# A nanobody against a Micromonosporaceae anti-sigma factor antagonist

The nanobody covers a largely nonpolar, helical surface, edged by loops, on an anti-sigma factor antagonist from Micromonosporaceae. All structures and binding effects here are computed, and experiments might tell a different story.

Target: MELLLSSEQGHDCTIVAVTGDLDLSTSHQLRRRLQTAIEEGARQVVVDLGGVGFMDSSALGMLVVTFKQLRNLGGRLCLAAPRGITRTVIEITAVDKAIDVYDTVAEAEASAAGR

Starting nanobody: EVQLQESGGGLVQAGGSLRLSCAASGSLSSSYSMGWYRQAPGKQREVVAVIGSDGRAAYVDSVKGRFTISRDNAKNTVYLQMNSLKPEDTAVYYCNVFDVSRAGLFEWGKGTLVTVSS

Here is the predicted structure of the unmutated complex.
Amino acid sequence: MELLLSSEQGHDCTIVAVTGDLDLSTSHQLRRRLQTAIEEGARQVVVDLGGVGFMDSSALGMLVVTFKQLRNLGGRLCLAAPRGITRTVIEITAVDKAIDVYDTVAEAEASAAGR
Amino acid sequence: EVQLQESGGGLVQAGGSLRLSCAASGSLSSSYSMGWYRQAPGKQREVVAVIGSDGRAAYVDSVKGRFTISRDNAKNTVYLQMNSLKPEDTAVYYCNVFDVSRAGLFEWGKGTLVTVSS
Repeated sequence: MELLLSSEQGHDCTIVAVTGDLDLSTSHQLRRRLQTAIEEGARQVVVDLGGVGFMDSSALGMLVVTFKQLRNLGGRLCLAAPRGITRTVIEITAVDKAIDVYDTVAEAEASAAGR
Repeated sequence: EVQLQESGGGLVQAGGSLRLSCAASGSLSSSYSMGWYRQAPGKQREVVAVIGSDGRAAYVDSVKGRFTISRDNAKNTVYLQMNSLKPEDTAVYYCNVFDVSRAGLFEWGKGTLVTVSS
């Protein structure tokens, strides 16, 4: 099973876009990409979930760990554009009460401005 | 620490039903989610369903309409009612717990085997 991942520089942030299902079998690919971005100096990170068809709690666990890692470095991780079942899973697990979630990537980028 | 114990697996004919249970014990917050995963022979473990502390649930498409996840918060127990079983549902079924308030605590059970014969 394969994710499609891309990274790009947004306005005052790094955007990591994800396409595919985020679950136990795939989440390590995203974790590795996020760790590389952090090692390269990213501190304001947006994970674009617009292409994610399903997300489970194993992927959310990885995101929570990365969120705390970035906060400890004085940075921030947020989530953008979750759709359908992915949004429901984020709400069911209460991750949205811990990590900021935005309806669009543009809103997430705007939240990073001036940070 | 959290410990998970699944039960309820077994052999069933296609079209039949089974109900799995998973009891959690140990230190959990008041606000944790639970889920069911499965691993078929030669395949990677995959998600089946997730349920939050408030009872909201989400399912993978392949089981929607056939499987129902539910929970009894007083017993720290999650259930998976599996109806209209198909041979492709044959797998070891694992429960898990996720607790965002405890640094994303994520724990597995030992699994229970479900075999669906044609």

Numbering is sequential along each chain, with no antibody scheme. The nanobody's framework meets target L24, S25, F54 and D56, CDR1 and CDR2 face target E91 to T93, and CDR3 reaches across target S57 to K68 and over to A94 and V95. Each trial mutates the template, the best design so far, and is compared with it.

## CDR1, CDR2 and the edge around target I92

Trial 1 is S33N/I51S. Binder S33 rests against target T93, and I51 grazes target I92. The pair is predicted to weaken binding. N33 gains a hydrogen bond to the T93 backbone, but S51 has no steady contact, and the binder loses its hold on target D56 and its salt bridge to E91. Either mutation could be shifting the fit.

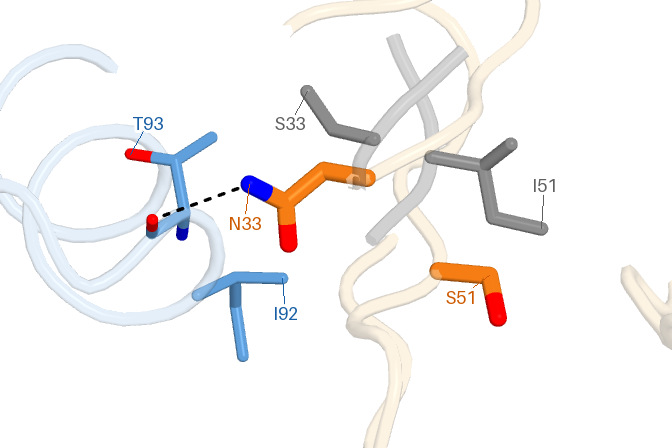
S33N/I51S beside target I92 and T93, with old side chains gray, new ones orange and target residues blue. Only one of the repeated predictions is pictured each time, with dashes for its possible hydrogen bonds; the discussion ignores those that don't recur across predictions.

Trial 2, G52I, replaces a CDR2 glycine that brushes target I92. Predicted affinity is much lower, and no reliable binding arrangement emerges. A branched side chain may not fit here, or the loop may need glycine's backbone freedom.

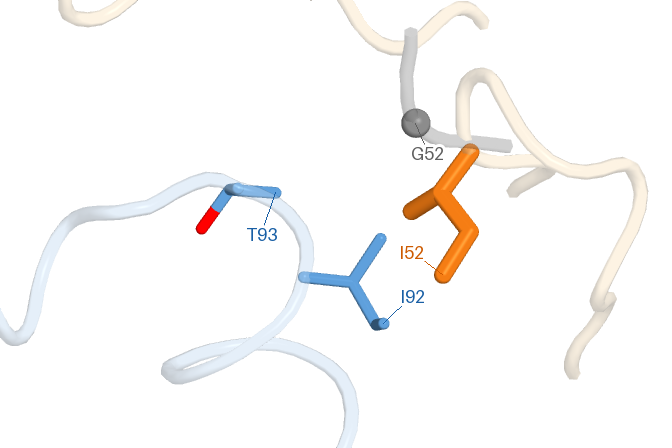
G52I with target I92 and T93.

In trial 3, Y59R changes a tyrosine in marginal contact with target I85. Predicted affinity is essentially unchanged. Arginine stays just as peripheral, which probably explains why the added charge matters little. The template keeps Y59.

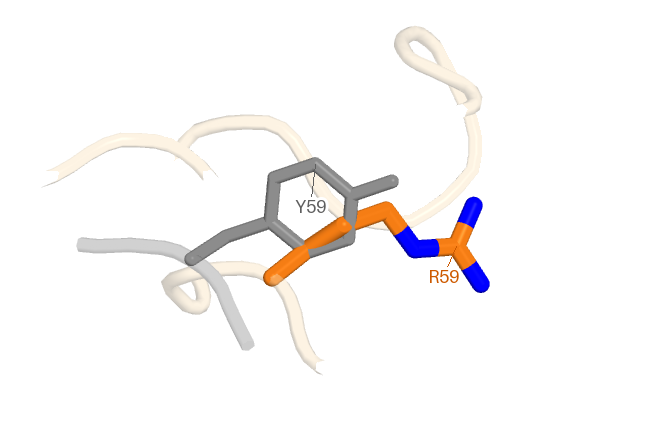
Y59R, with no target residue near enough to be drawn.

Trial 4 combines S33K/R56H. Binder S33 contacts target T93, while R56 forms the salt bridge to E91 and leans on I92. By the model, the variant is far less likely to bind, and its placement is uncertain. Lysine could crowd T93, and the shorter, mostly neutral histidine is a poor partner for E91, but their effects cannot be separated.

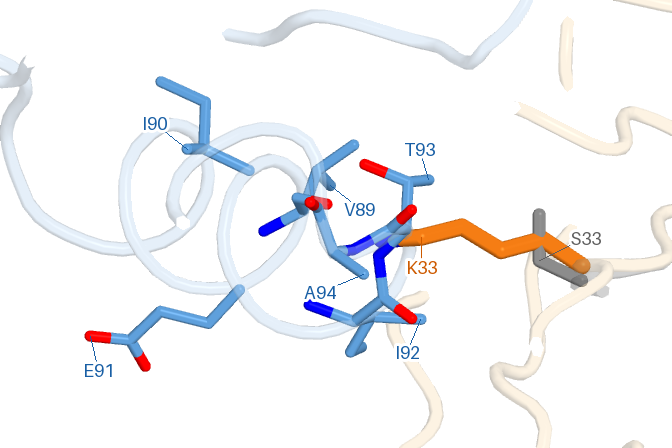
S33K laid onto the template's pose, with target V89 through A94.

Trial 5, R56K/V100Y, alters that same arginine and a CDR3 valine lying against target A94 and V95. Predicted binding holds about level. K56 loses the salt bridge and only skims I92, while Y100 contacts A94 and A98. The binder also loosens at target D56 and K68 but gains contacts with F54, T88 and I92, so gains may offset losses. Neither mutation is retained.

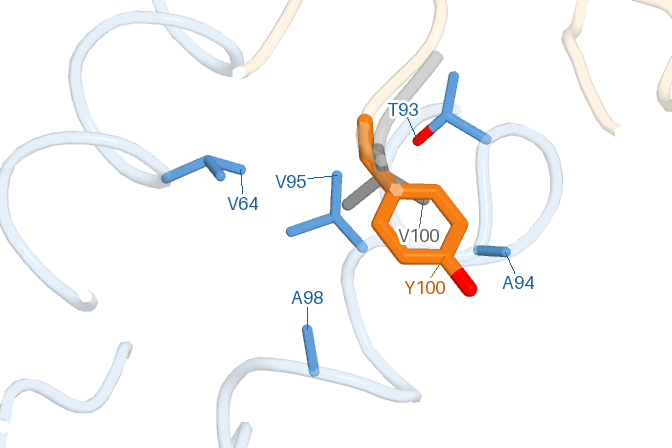
V100Y among target V64, T93, A94, V95 and A98.

Trial 6 makes S33I/Y59H, at the serine against target T93 and the tyrosine near I85. These mutations are predicted to weaken binding sharply. I33 still meets T93, H59 has no stable contact, and binder V100 comes away from target A94 and V95. Isoleucine may be prying the surfaces apart, though histidine could contribute.

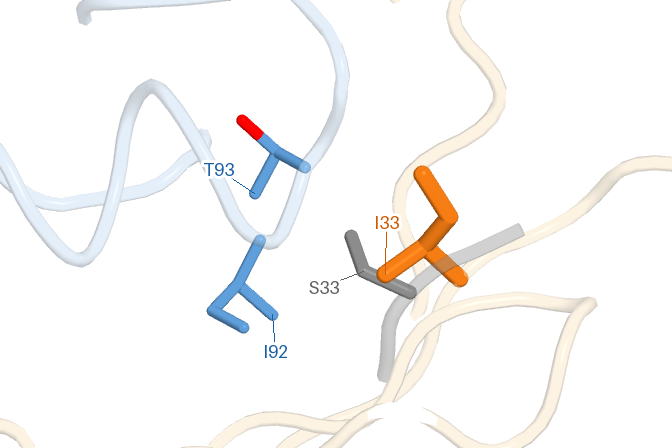
S33I next to target I92 and T93.

## The CDR loops around target T93

Trial 7 is S31L/R102K, in CDR1 and CDR3, where neither original residue touches the target steadily. Predicted affinity is higher, and both mutations enter the template. L31 just reaches target T93, while K102 remains out of contact. Binder V50 now rests on target I92, and N96 loses its hydrogen bond to target S57. Extra nonpolar contact may help, but these small shifts do not identify the responsible mutation.

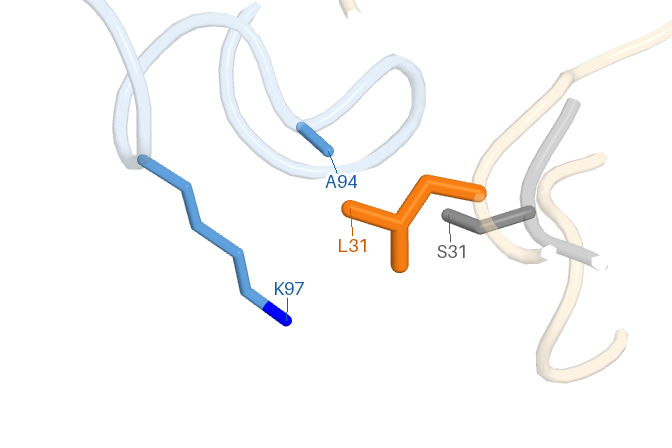
S31L near target A94 and K97.

Trial 8, F98K, replaces the CDR3 ring nestled among target S57, L60, G61, T93 and V95. The model makes binding far less likely and finds no dependable pose. Burying a charge in this mostly nonpolar pocket, with no acidic partner, is probably costly.

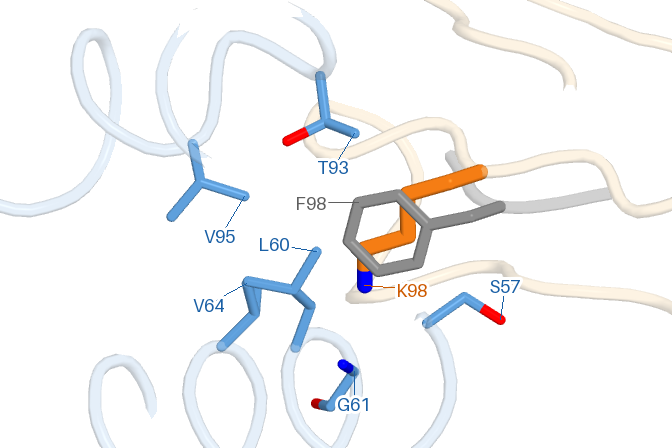
F98K with target S57, L60, G61, V64, T93 and V95.

Trial 9 changes only the serine against target T93, with S33Q. Predicted affinity falls steeply. Q33 keeps that contact, binder L31 gains one with target A94, and Y37 forms a hydrogen bond to target S57. The contacts do not explain the drop, though limited room at position 33 would fit the earlier variants too.

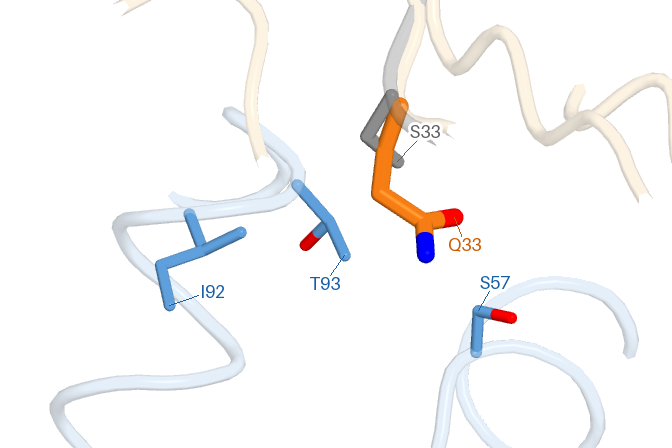
S33Q with target S57, I92 and T93.

In trial 10, G52A adds a methyl group to the glycine skimming target I92. This is predicted to weaken binding. Alanine touches I92 just as lightly, so the cost may lie in tight spacing or backbone geometry, consistent with the larger penalty for isoleucine.

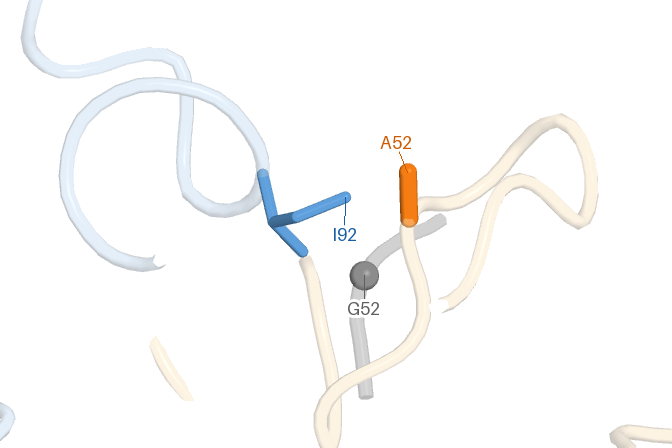
G52A beside target I92.

## The helix from target S57 to K68 and its neighbors

Trial 11, A103G, trims a CDR3 alanine that in this template only brushes target V64, V65 and K68. The design is more likely to bind, by the model, and becomes the template. Glycine keeps the same light contacts, while binder L31 settles against target A94 and K97. A more flexible CDR3 may let the neighboring loops seat better.

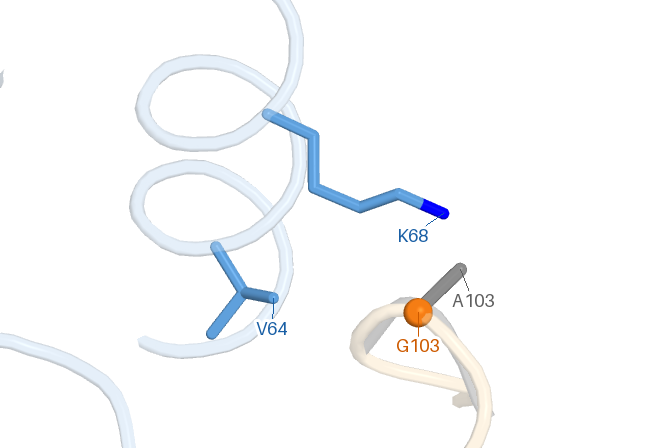
A103G with target V64 and K68.

Trial 12 is S101D/F106N. Binder S101 has no steady partner, and F106 covers target S57 and S58. Predicted affinity is lower. D101 stays clear of the target, and N106 gives up S58 but hydrogen-bonds to S57, as does binder N96. The L31 contacts disappear, along with the bond from binder Y37 to target D56. The new polar bonds may not repay the lost packing, although the aspartate could also matter.

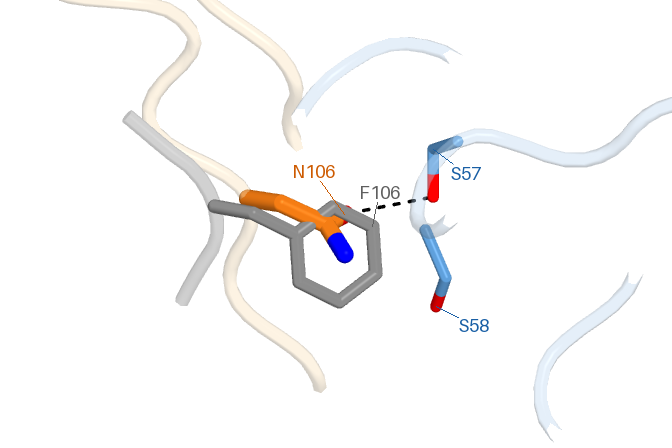
F106N with target S57 and S58.

Trial 13, G52T/G104L, replaces glycines lying lightly against target I92 and against target G61 and V64, respectively. The predicted loss of binding is large, with no convincing pose. Threonine fits the pattern of poorly tolerated side chains at position 52, so leucine's share is unknown.

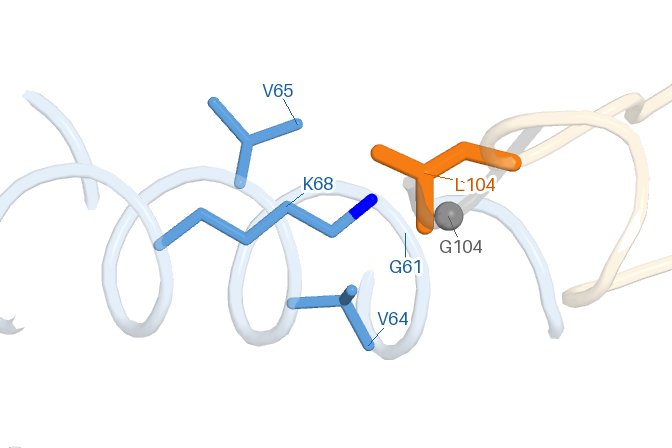
G104L facing target G61, V64, V65 and K68.

## The pocket between target G61 and T93

Trial 14 puts S33R at the serine contacting target T93. By the model, binding becomes much less likely, and the complex is poorly defined. As with glutamine, the mutation stands alone, which supports the inference that a long side chain has too little room here.

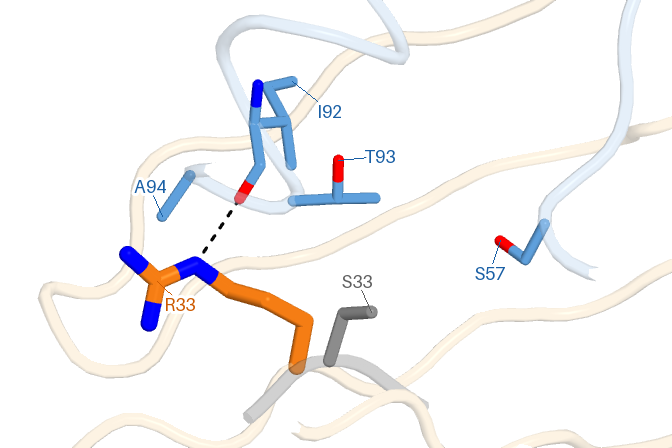
S33R with target S57, I92, T93 and A94.

Trial 15 pairs F98I/G104N, changing the ring in the pocket and the glycine near target G61 and V64. Together they are predicted to weaken binding greatly. I98 retains only T93, and N104 presses on V64. Contacts appear elsewhere with target S57, G61 and T88, but the L31 contacts and the Y37 bond to target D56 are lost. Isoleucine's branching near the backbone may suit the pocket badly, or asparagine may push CDR3 off the helix.

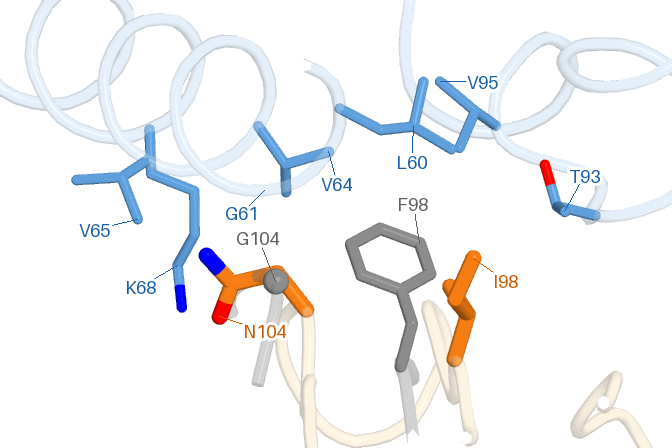
F98I/G104N with target L60, G61, V64, V65, K68, T93 and V95.

Trial 16, F98L, again replaces the ring contacting target S57, L60, G61, T93 and V95. Leucine is predicted to strengthen binding and is carried forward. It keeps S57, G61 and T93 while releasing L60 and V95. Binder Y37 gains contact with target L24, and L31 leaves A94 and K97. Leucine is uncharged, unlike lysine, and branches farther out than isoleucine, so it may span the pocket while letting the framework settle closer.

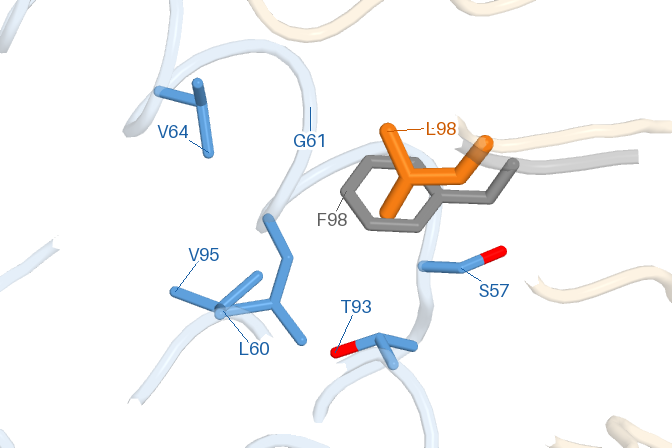
F98L with target S57, L60, G61, V64, T93 and V95.

## The whole interface

The best design carries S31L/F98L/R102K/A103G. Its predicted affinity is much higher than that of the start, and its interface is modelled with confidence.

Final nanobody: EVQLQESGGGLVQAGGSLRLSCAASGSLSSLYSMGWYRQAPGKQREVVAVIGSDGRAAYVDSVKGRFTISRDNAKNTVYLQMNSLKPEDTAVYYCNVLDVSKGGLFEWGKGTLVTVSS

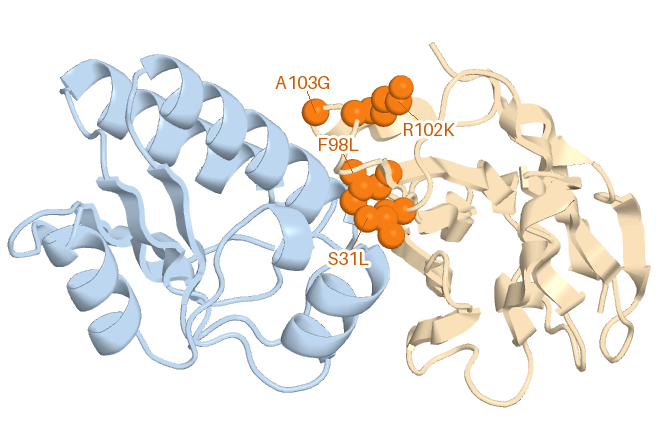
The final complex, with the target pale blue, the binder pale orange and the side chains that differ from the start as orange spheres.

The predictions favor a nonpolar side chain at binder position 98 against target S57, G61 and T93, with leucine the best of those tried. Around it, binder V100 covers target A94 and V95, F106 covers S57 and S58, and V50 meets I92. The framework, never mutated here, sets Y37, R45 and W108 against target L24, and V47 and V60 against F54. Polar links run from binder Y37 to target D56 and the S58 backbone, from N96 to S57, and from R56 to E91, although that salt bridge may be replaceable.

Elsewhere, the predictions favor small residues: serine at binder position 33 and glycine at 52 and 103. Glycine at 104 and phenylalanine at 106 are the cautious choices, since they were changed only alongside other mutations, and L31 and K102 are supported only as a pair. The model disfavors bulk at 33, even a methyl at 52, and positive charge in the pocket at 98.